# Mutations in a minibinder against a single-stranded DNA-binding protein

The target was the single-stranded DNA-binding protein of an uncultured Fusobacterium species.

Target sequence: MNKTIFTGRLVKDVEFKDGEKKYARFTIAVNEKVGDKTNVYYANHIAFGPLAELVSKYLKKGSKVLVEGKFTQNQDKDKRDQISFVAEKVEFLDPKDKTQENGEFPF

Starting binder sequence: GREYPRERPGYYPPYVYDFDDGSVLELFYAREYRLWYVFEHDRRTGRPYLAAFRTFREALRDYRRIKRRVLREIARERARQ

This is the structural model for those sequences.
Amino acid sequence: MNKTIFTGRLVKDVEFKDGEKKYARFTIAVNEKVGDKTNVYYANHIAFGPLAELVSKYLKKGSKVLVEGKFTQNQDKDKRDQISFVAEKVEFLDPKDKTQENGEFPF
Amino acid sequence: GREYPRERPGYYPPYVYDFDDGSVLELFYAREYRLWYVFEHDRRTGRPYLAAFRTFREALRDYRRIKRRVLREIARERARQ
Repeated sequence: MNKTIFTGRLVKDVEFKDGEKKYARFTIAVNEKVGDKTNVYYANHIAFGPLAELVSKYLKKGSKVLVEGKFTQNQDKDKRDQISFVAEKVEFLDPKDKTQENGEFPF
Repeated sequence: GREYPRERPGYYPPYVYDFDDGSVLELFYAREYRLWYVFEHDRRTGRPYLAAFRTFREALRDYRRIKRRVLREIARERARQ
């Protein structure tokens, strides 16, 4: 089993690339309360295709989401391992005032 | 509500369900990514939901789960009128 489930807020706007294949990168801040202390963890995500289009259009810095995905590990240009998560499900948790009125979507 | 096939360029669109409150639920296959997708747009909140699945059976299960949930919510809304 390779399944991750996080809730958190985007730390910056989504990076979208519409090249040979569509993908988006985004990072969410995940808070965990341990006793009197709150730890913050940053979960780097990549989304493909229809998910990439959706997140790039509707998510921005501060957006609250639930993201299900899987753990992956890649090597960067300096040959260091980088942990990232491939998004498989995104649910928006923000209030109504951040919604799209006509319901049109990019995919 | 009404359930029907819907064409989307670049996708295989097996089903769309239009709910009486204007919400929409879709189930489709994206050949380029070899994944099944379940999409929901909640008209009252404007919130999108999108989930990707490797198999049709998993996607259909999610589609049916959401359909039942939304129908229950609509029924509850009508009972409070």

All structures and binding outcomes described here were computed, and none was measured.

## Design 1: R54E

The R54E mutation was predicted to spare affinity for the target. Binder Arg54, in a loop, had sat near the like charge of target Lys70. Glutamate removed that pairing but formed no lasting contact, suggesting that the repulsion had cost little. The starting sequence remained the working design.

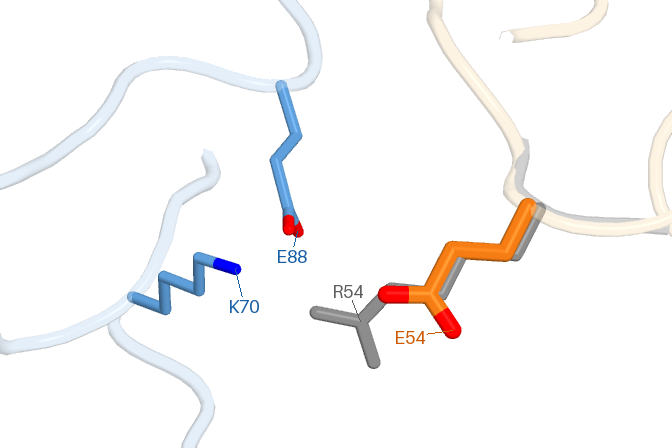
R54E near target Lys70 and Glu88, with the old side chain in gray, the new one in orange and target residues in blue. Only one of the repeated predictions is pictured each time, with dashes for its possible hydrogen bonds; the text counts only contacts that most of the models share.

## Design 2: F39Y

Versus the working design, F39Y was modelled to bind about equally well. On the binder's fourth strand, Phe39 had rested against target Phe105 and Phe107, whereas tyrosine kept only Phe105. Binder Phe28 gained Phe105 and binder Leu50 lost Phe107, an apparently even exchange. The mutation was not kept.

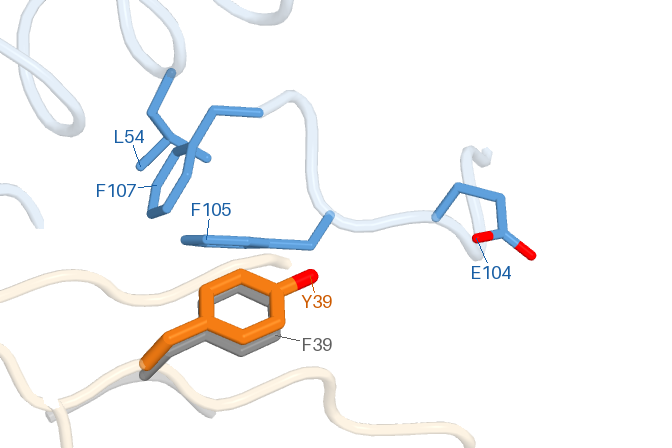
F39Y with target Leu54, Glu104, Phe105 and Phe107.

## Design 3: L50Y

Should L50Y be made, the prediction ran, recognition of the target would deteriorate. Leu50, on the binder's fifth strand, had nestled among target Pro50, Leu51, Leu54 and Phe107, its backbone hydrogen-bonded to that of target Val90. The tyrosine variant could not be placed reliably, perhaps because a rigid, polar-tipped ring fitted this hydrophobic patch poorly. It was discarded.

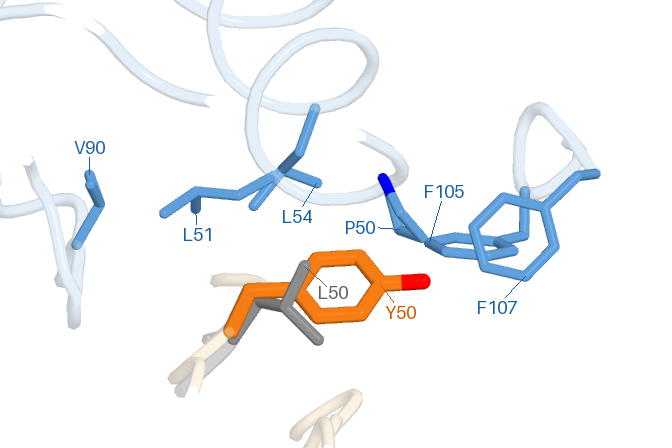
L50Y among target Pro50, Leu51, Leu54, Val90, Phe105 and Phe107.

## Design 4: A51K

The A51K mutation compromised predicted affinity. Binder Ala51, also on the fifth strand, had lain against target Lys89, and with lysine no dependable binding arrangement emerged. Added bulk beside the paired strands may have been responsible, possibly compounded by charge repulsion. Alanine was retained.

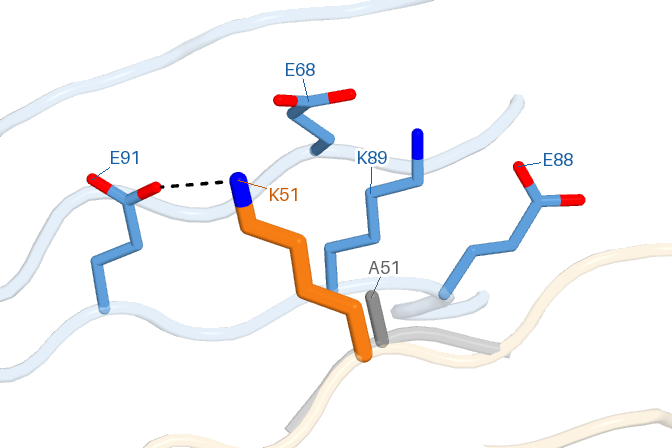
A51K with target Glu68, Glu88, Lys89 and Glu91.

## Design 5: R44E

Compared with the working design, R44E was expected to bind about as well. Binder Arg44 had only grazed target Lys96 from its loop, and glutamate found no stable partner. A new hydrogen bond between binder Tyr49 and target Lys89 brought no evident benefit, and the mutation was set aside.

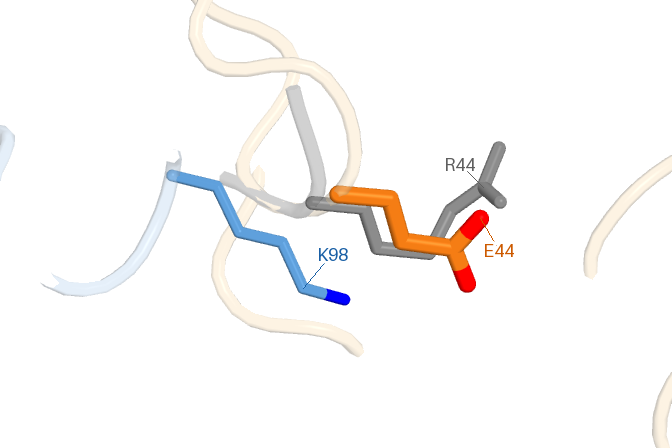
R44E with target Lys98.

## Design 6: R47M

With R47M, computed recognition continued essentially unaltered. Arg47, on the binder's fifth strand, had hydrogen-bonded to the backbone of target Asp94, while methionine leaned on target Phe92 and Pro95. Nonpolar contact plausibly compensated for the lost bond. Arginine stayed.

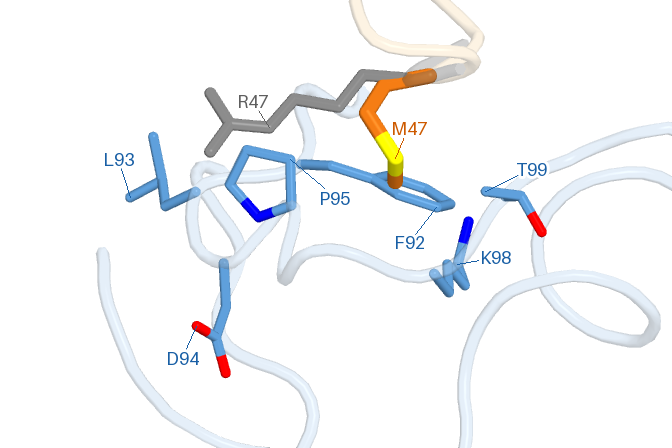
R47M beside target Phe92, Leu93, Asp94 and Pro95.

## Design 7: L50M

The L50M mutation greatly boosted predicted affinity. Methionine preserved the contacts with target Pro50, Leu51 and Phe107 and the backbone bond to Val90, but gave up Leu54. That target residue now met binder Phe39, while binder Val24 reached target Phe105 and binder Ala30 reached target Pro50. A flexible, unbranched chain may have let the surrounding sheet settle more closely than leucine or tyrosine allowed. L50M entered the working design.

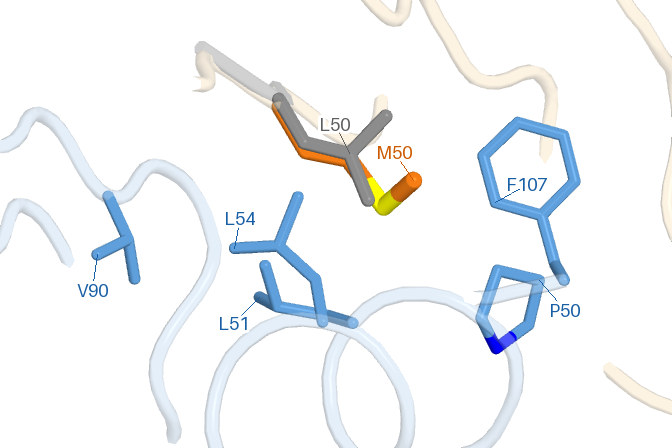
L50M among target Pro50, Leu51, Leu54, Val90 and Phe107.

## Design 8: F28L

Against the updated working design, F28L was predicted to bind worse. Phe28, on the binder's third strand, had bridged target Pro50 and Phe107, but leucine reached only Phe107. The broad aromatic ring was probably needed to span both, and it was retained.

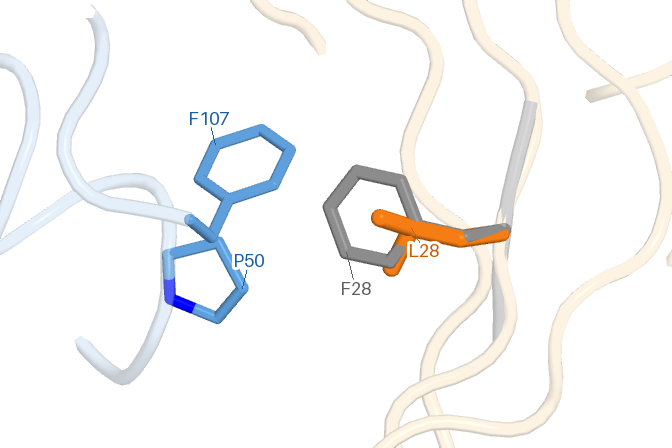
F28L with target Pro50 and Phe107.

## Design 9: P48I

Once P48I was made, modelled recognition improved. Like proline, isoleucine at this fifth-strand position contacted target Leu54, Tyr58 and Phe92, but it added a backbone hydrogen bond with Phe92. Proline has no amide hydrogen to donate, so the gain likely came from extended strand pairing. Elsewhere, binder Arg47 shifted from target Phe92 to Glu91, and binder Val24 and Phe39 lost target Phe105 and Pro106, respectively. P48I was carried forward.

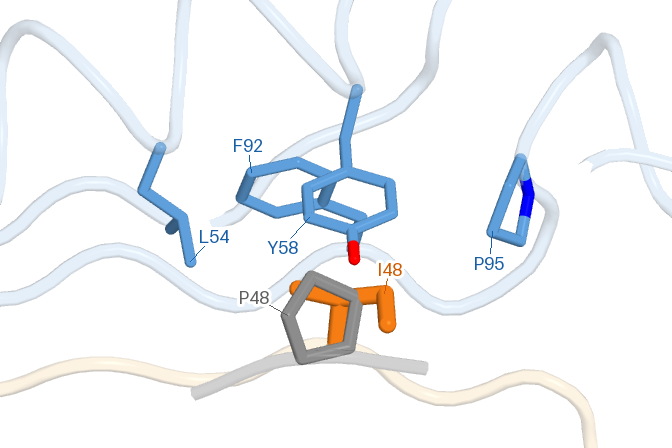
P48I with target Leu54, Tyr58, Phe92 and Pro95.

## Design 10: Y49H

The Y49H mutation severely compromised computed affinity. Tyr49, on the binder's fifth strand, had lain across target Lys89 and Glu91, whereas histidine covered only Glu91. Binder Ile48 also lost target Tyr58, although it and binder His41 gained target Phe105. The smaller, more polar ring may have supported the strand pairing less well. Tyrosine was kept.

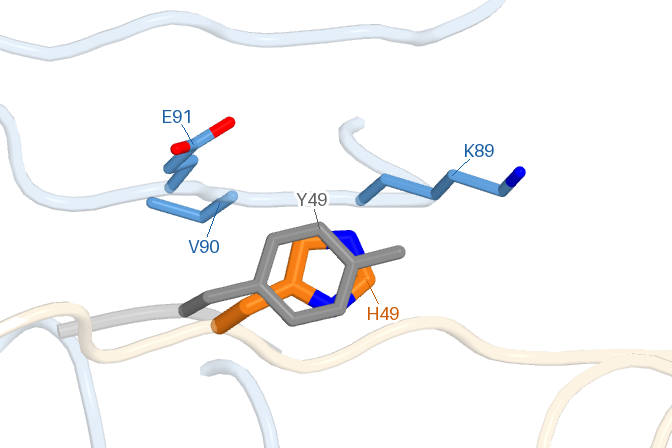
Y49H beside target Lys89, Val90 and Glu91.

## Design 11: P13F

Relative to the working design, P13F was predicted to bind better. Binder Pro13, in a loop, had made no persistent contact, whereas phenylalanine reached Phe107 at the target's C terminus. No other contact changed, which pointed to aromatic packing as the cause. P13F joined L50M and P48I in the working design.

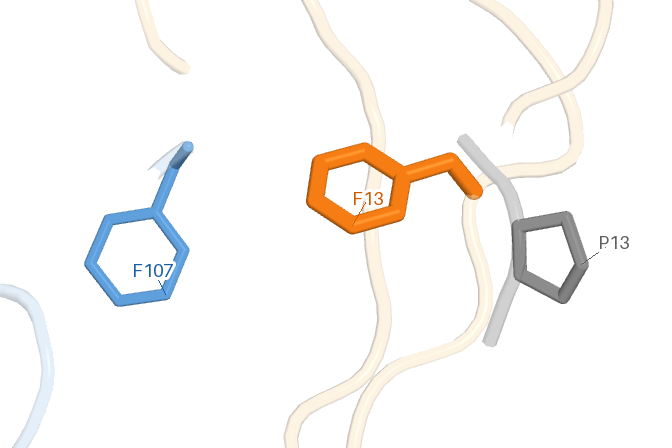
P13F with target Phe107.

## Design 12: R8I

Were R8I made, recognition was expected to continue much as before. Binder Arg8, a loop residue, had lain along target Pro106 and Phe107 and hydrogen-bonded to the Pro106 backbone. Isoleucine merely brushed Pro106, and binder Tyr33 lost target Lys21. Binder Arg6, however, took over the hydrogen bond, possibly offsetting these losses. The mutation was not adopted.

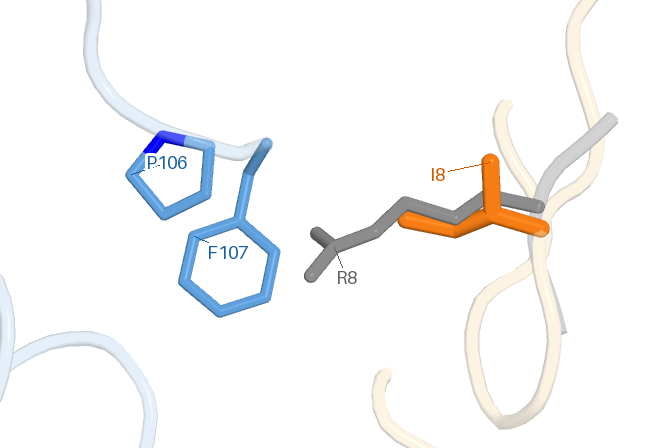
R8I with target Pro106 and Phe107.

## Design 13: R8M

The R8M mutation spared modelled affinity. Methionine only skimmed target Pro106 and Phe107, but binder Arg6 again supplied the bond to the Pro106 backbone, and binder Phe39 gained Phe107. Arg8 thus appeared replaceable while another arginine lay nearby. The working design was unchanged.

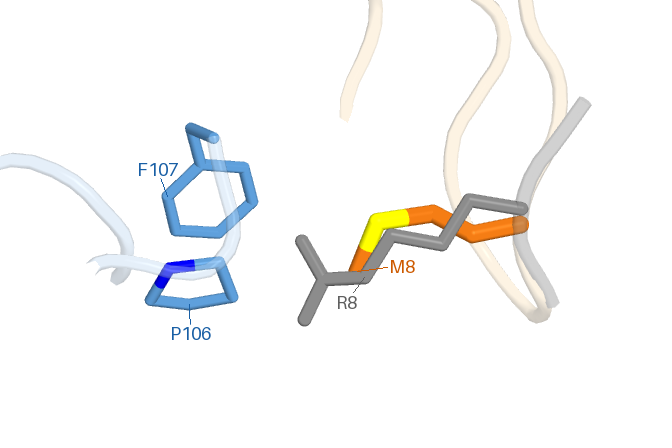
R8M with target Pro106 and Phe107.

## Design 14: M50V

Versus the working design, M50V was computed to bind worse. Binder Met50 by then touched target Pro50, Leu51, Leu54 and Phe105. Valine held the leucines and the backbone bond to Val90 but lost Pro50 and Phe105. Among other shifts, binder Val24 and His41 picked up Phe105, while binder Ile48 lost target Leu54. Valine was probably too short to fill the patch, and methionine stayed.

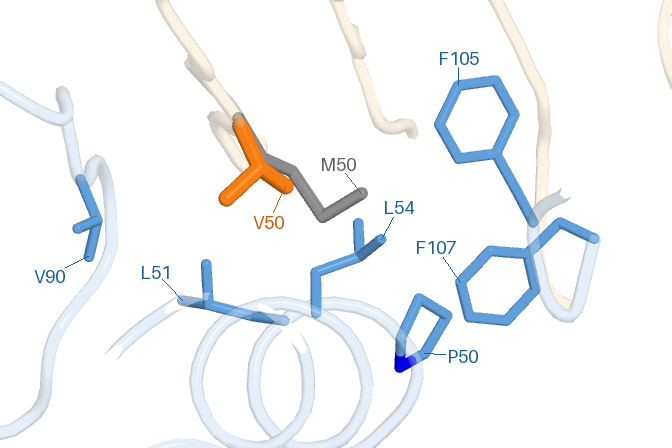
M50V among target Pro50, Leu51, Leu54, Val90, Phe105 and Phe107.

## Design 15: Y37W

With Y37W in place, predicted recognition deteriorated. Tyr37, on the binder's fourth strand, had contacted target Pro50, and tryptophan added target Leu51. Binder Arg47, however, lost its packing and salt bridge with target Glu91. The larger ring may have shifted the binder at the expense of this more distant interaction. The mutation was rejected.

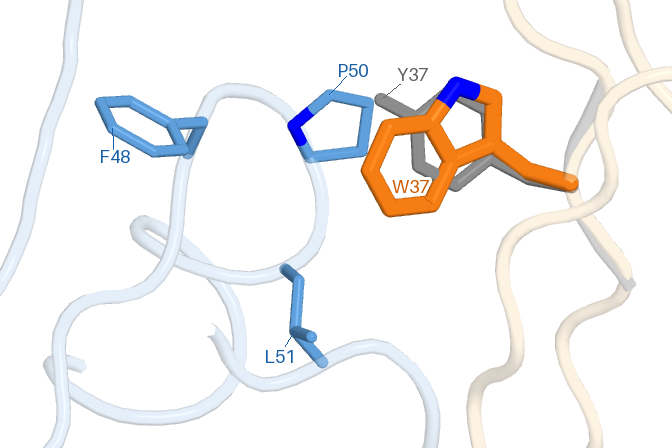
Y37W with target Phe48, Pro50 and Leu51.

## Design 16: A51L

The A51L mutation was predicted to compromise affinity. Leucine touched target Lys89 just as binder Ala51 had, so the contacts did not explain the result. Taken with A51K, it suggested limited room at this strand position regardless of charge. Alanine was again retained.

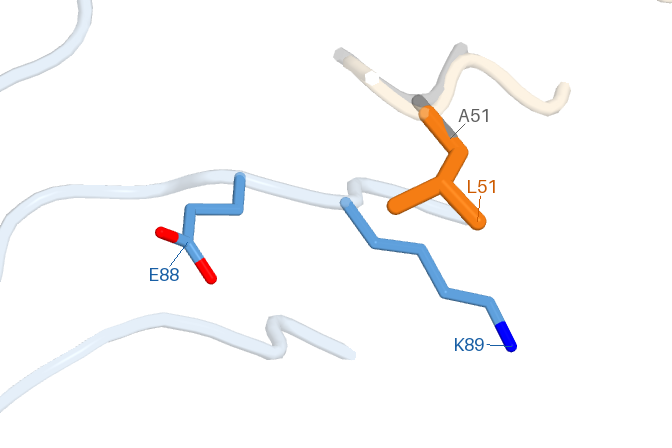
A51L beside target Glu88 and Lys89.

## Design 17: R6L

Set against the working design, R6L was modelled to bind about equally well. Binder Arg6 had made only glancing contact with target Phe107 from its loop, and leucine made none consistently, so little seemed to be at stake. The mutation was not carried forward.

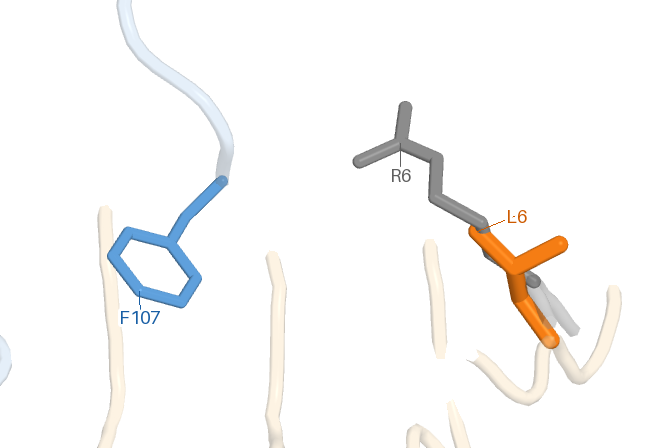
R6L with target Phe107.

## Design 18: R6M

When R6M was made, predicted recognition stayed about the same. Methionine likewise gave up the light touch on target Phe107, which binder Phe39 now contacted. Binder position 6 appeared to contribute little while Arg8 was present, and arginine was kept.

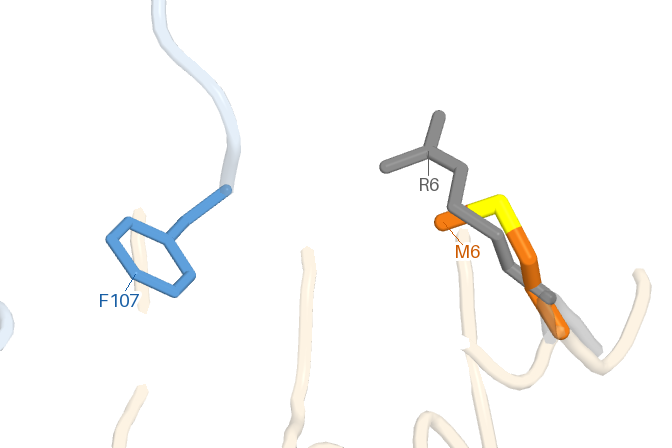
R6M with target Phe107.

## The combined design: P13F/P48I/L50M

The best design overall carried P13F/P48I/L50M. It was predicted to bind far better than the starting sequence, and its interface was modelled with confidence.

Final binder sequence: GREYPRERPGYYFPYVYDFDDGSVLELFYAREYRLWYVFEHDRRTGRIYMAAFRTFREALRDYRRIKRRVLREIARERARQ

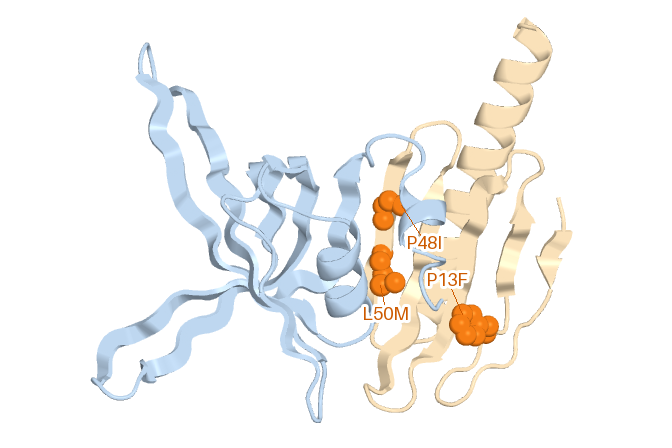
The whole final complex, with the target in pale blue, the binder in pale orange and the side chains changed by P13F/P48I/L50M as orange spheres.

## What the target wanted from a binder

The predictions favored a binder strand paired with the target segment from Glu88 to Asp94, through backbone hydrogen bonds from binder Gly46, Ile48, Met50 and Ala52. Along that strand, position 48 did best with a hydrophobic residue able to donate a backbone hydrogen bond, and position 49 with a tyrosine spanning target Lys89 and Glu91. Position 50 favored long, flexible methionine against target Pro50, Leu51 and Leu54, and position 51 favored small alanine.

Around this core, the predictions favored aromatic binder residues: Tyr37 on target Pro50, Phe13 on target Phe107, and Phe28 bridging the two. Single substitutions at binder positions 6, 8, 39, 44, 47 and 54 made little difference in the backgrounds tested. The binder residues to avoid, by these predictions, were proline at 48, histidine at 49, bulky tyrosine or short valine at 50, larger side chains at 51, leucine at 28 and tryptophan at 37.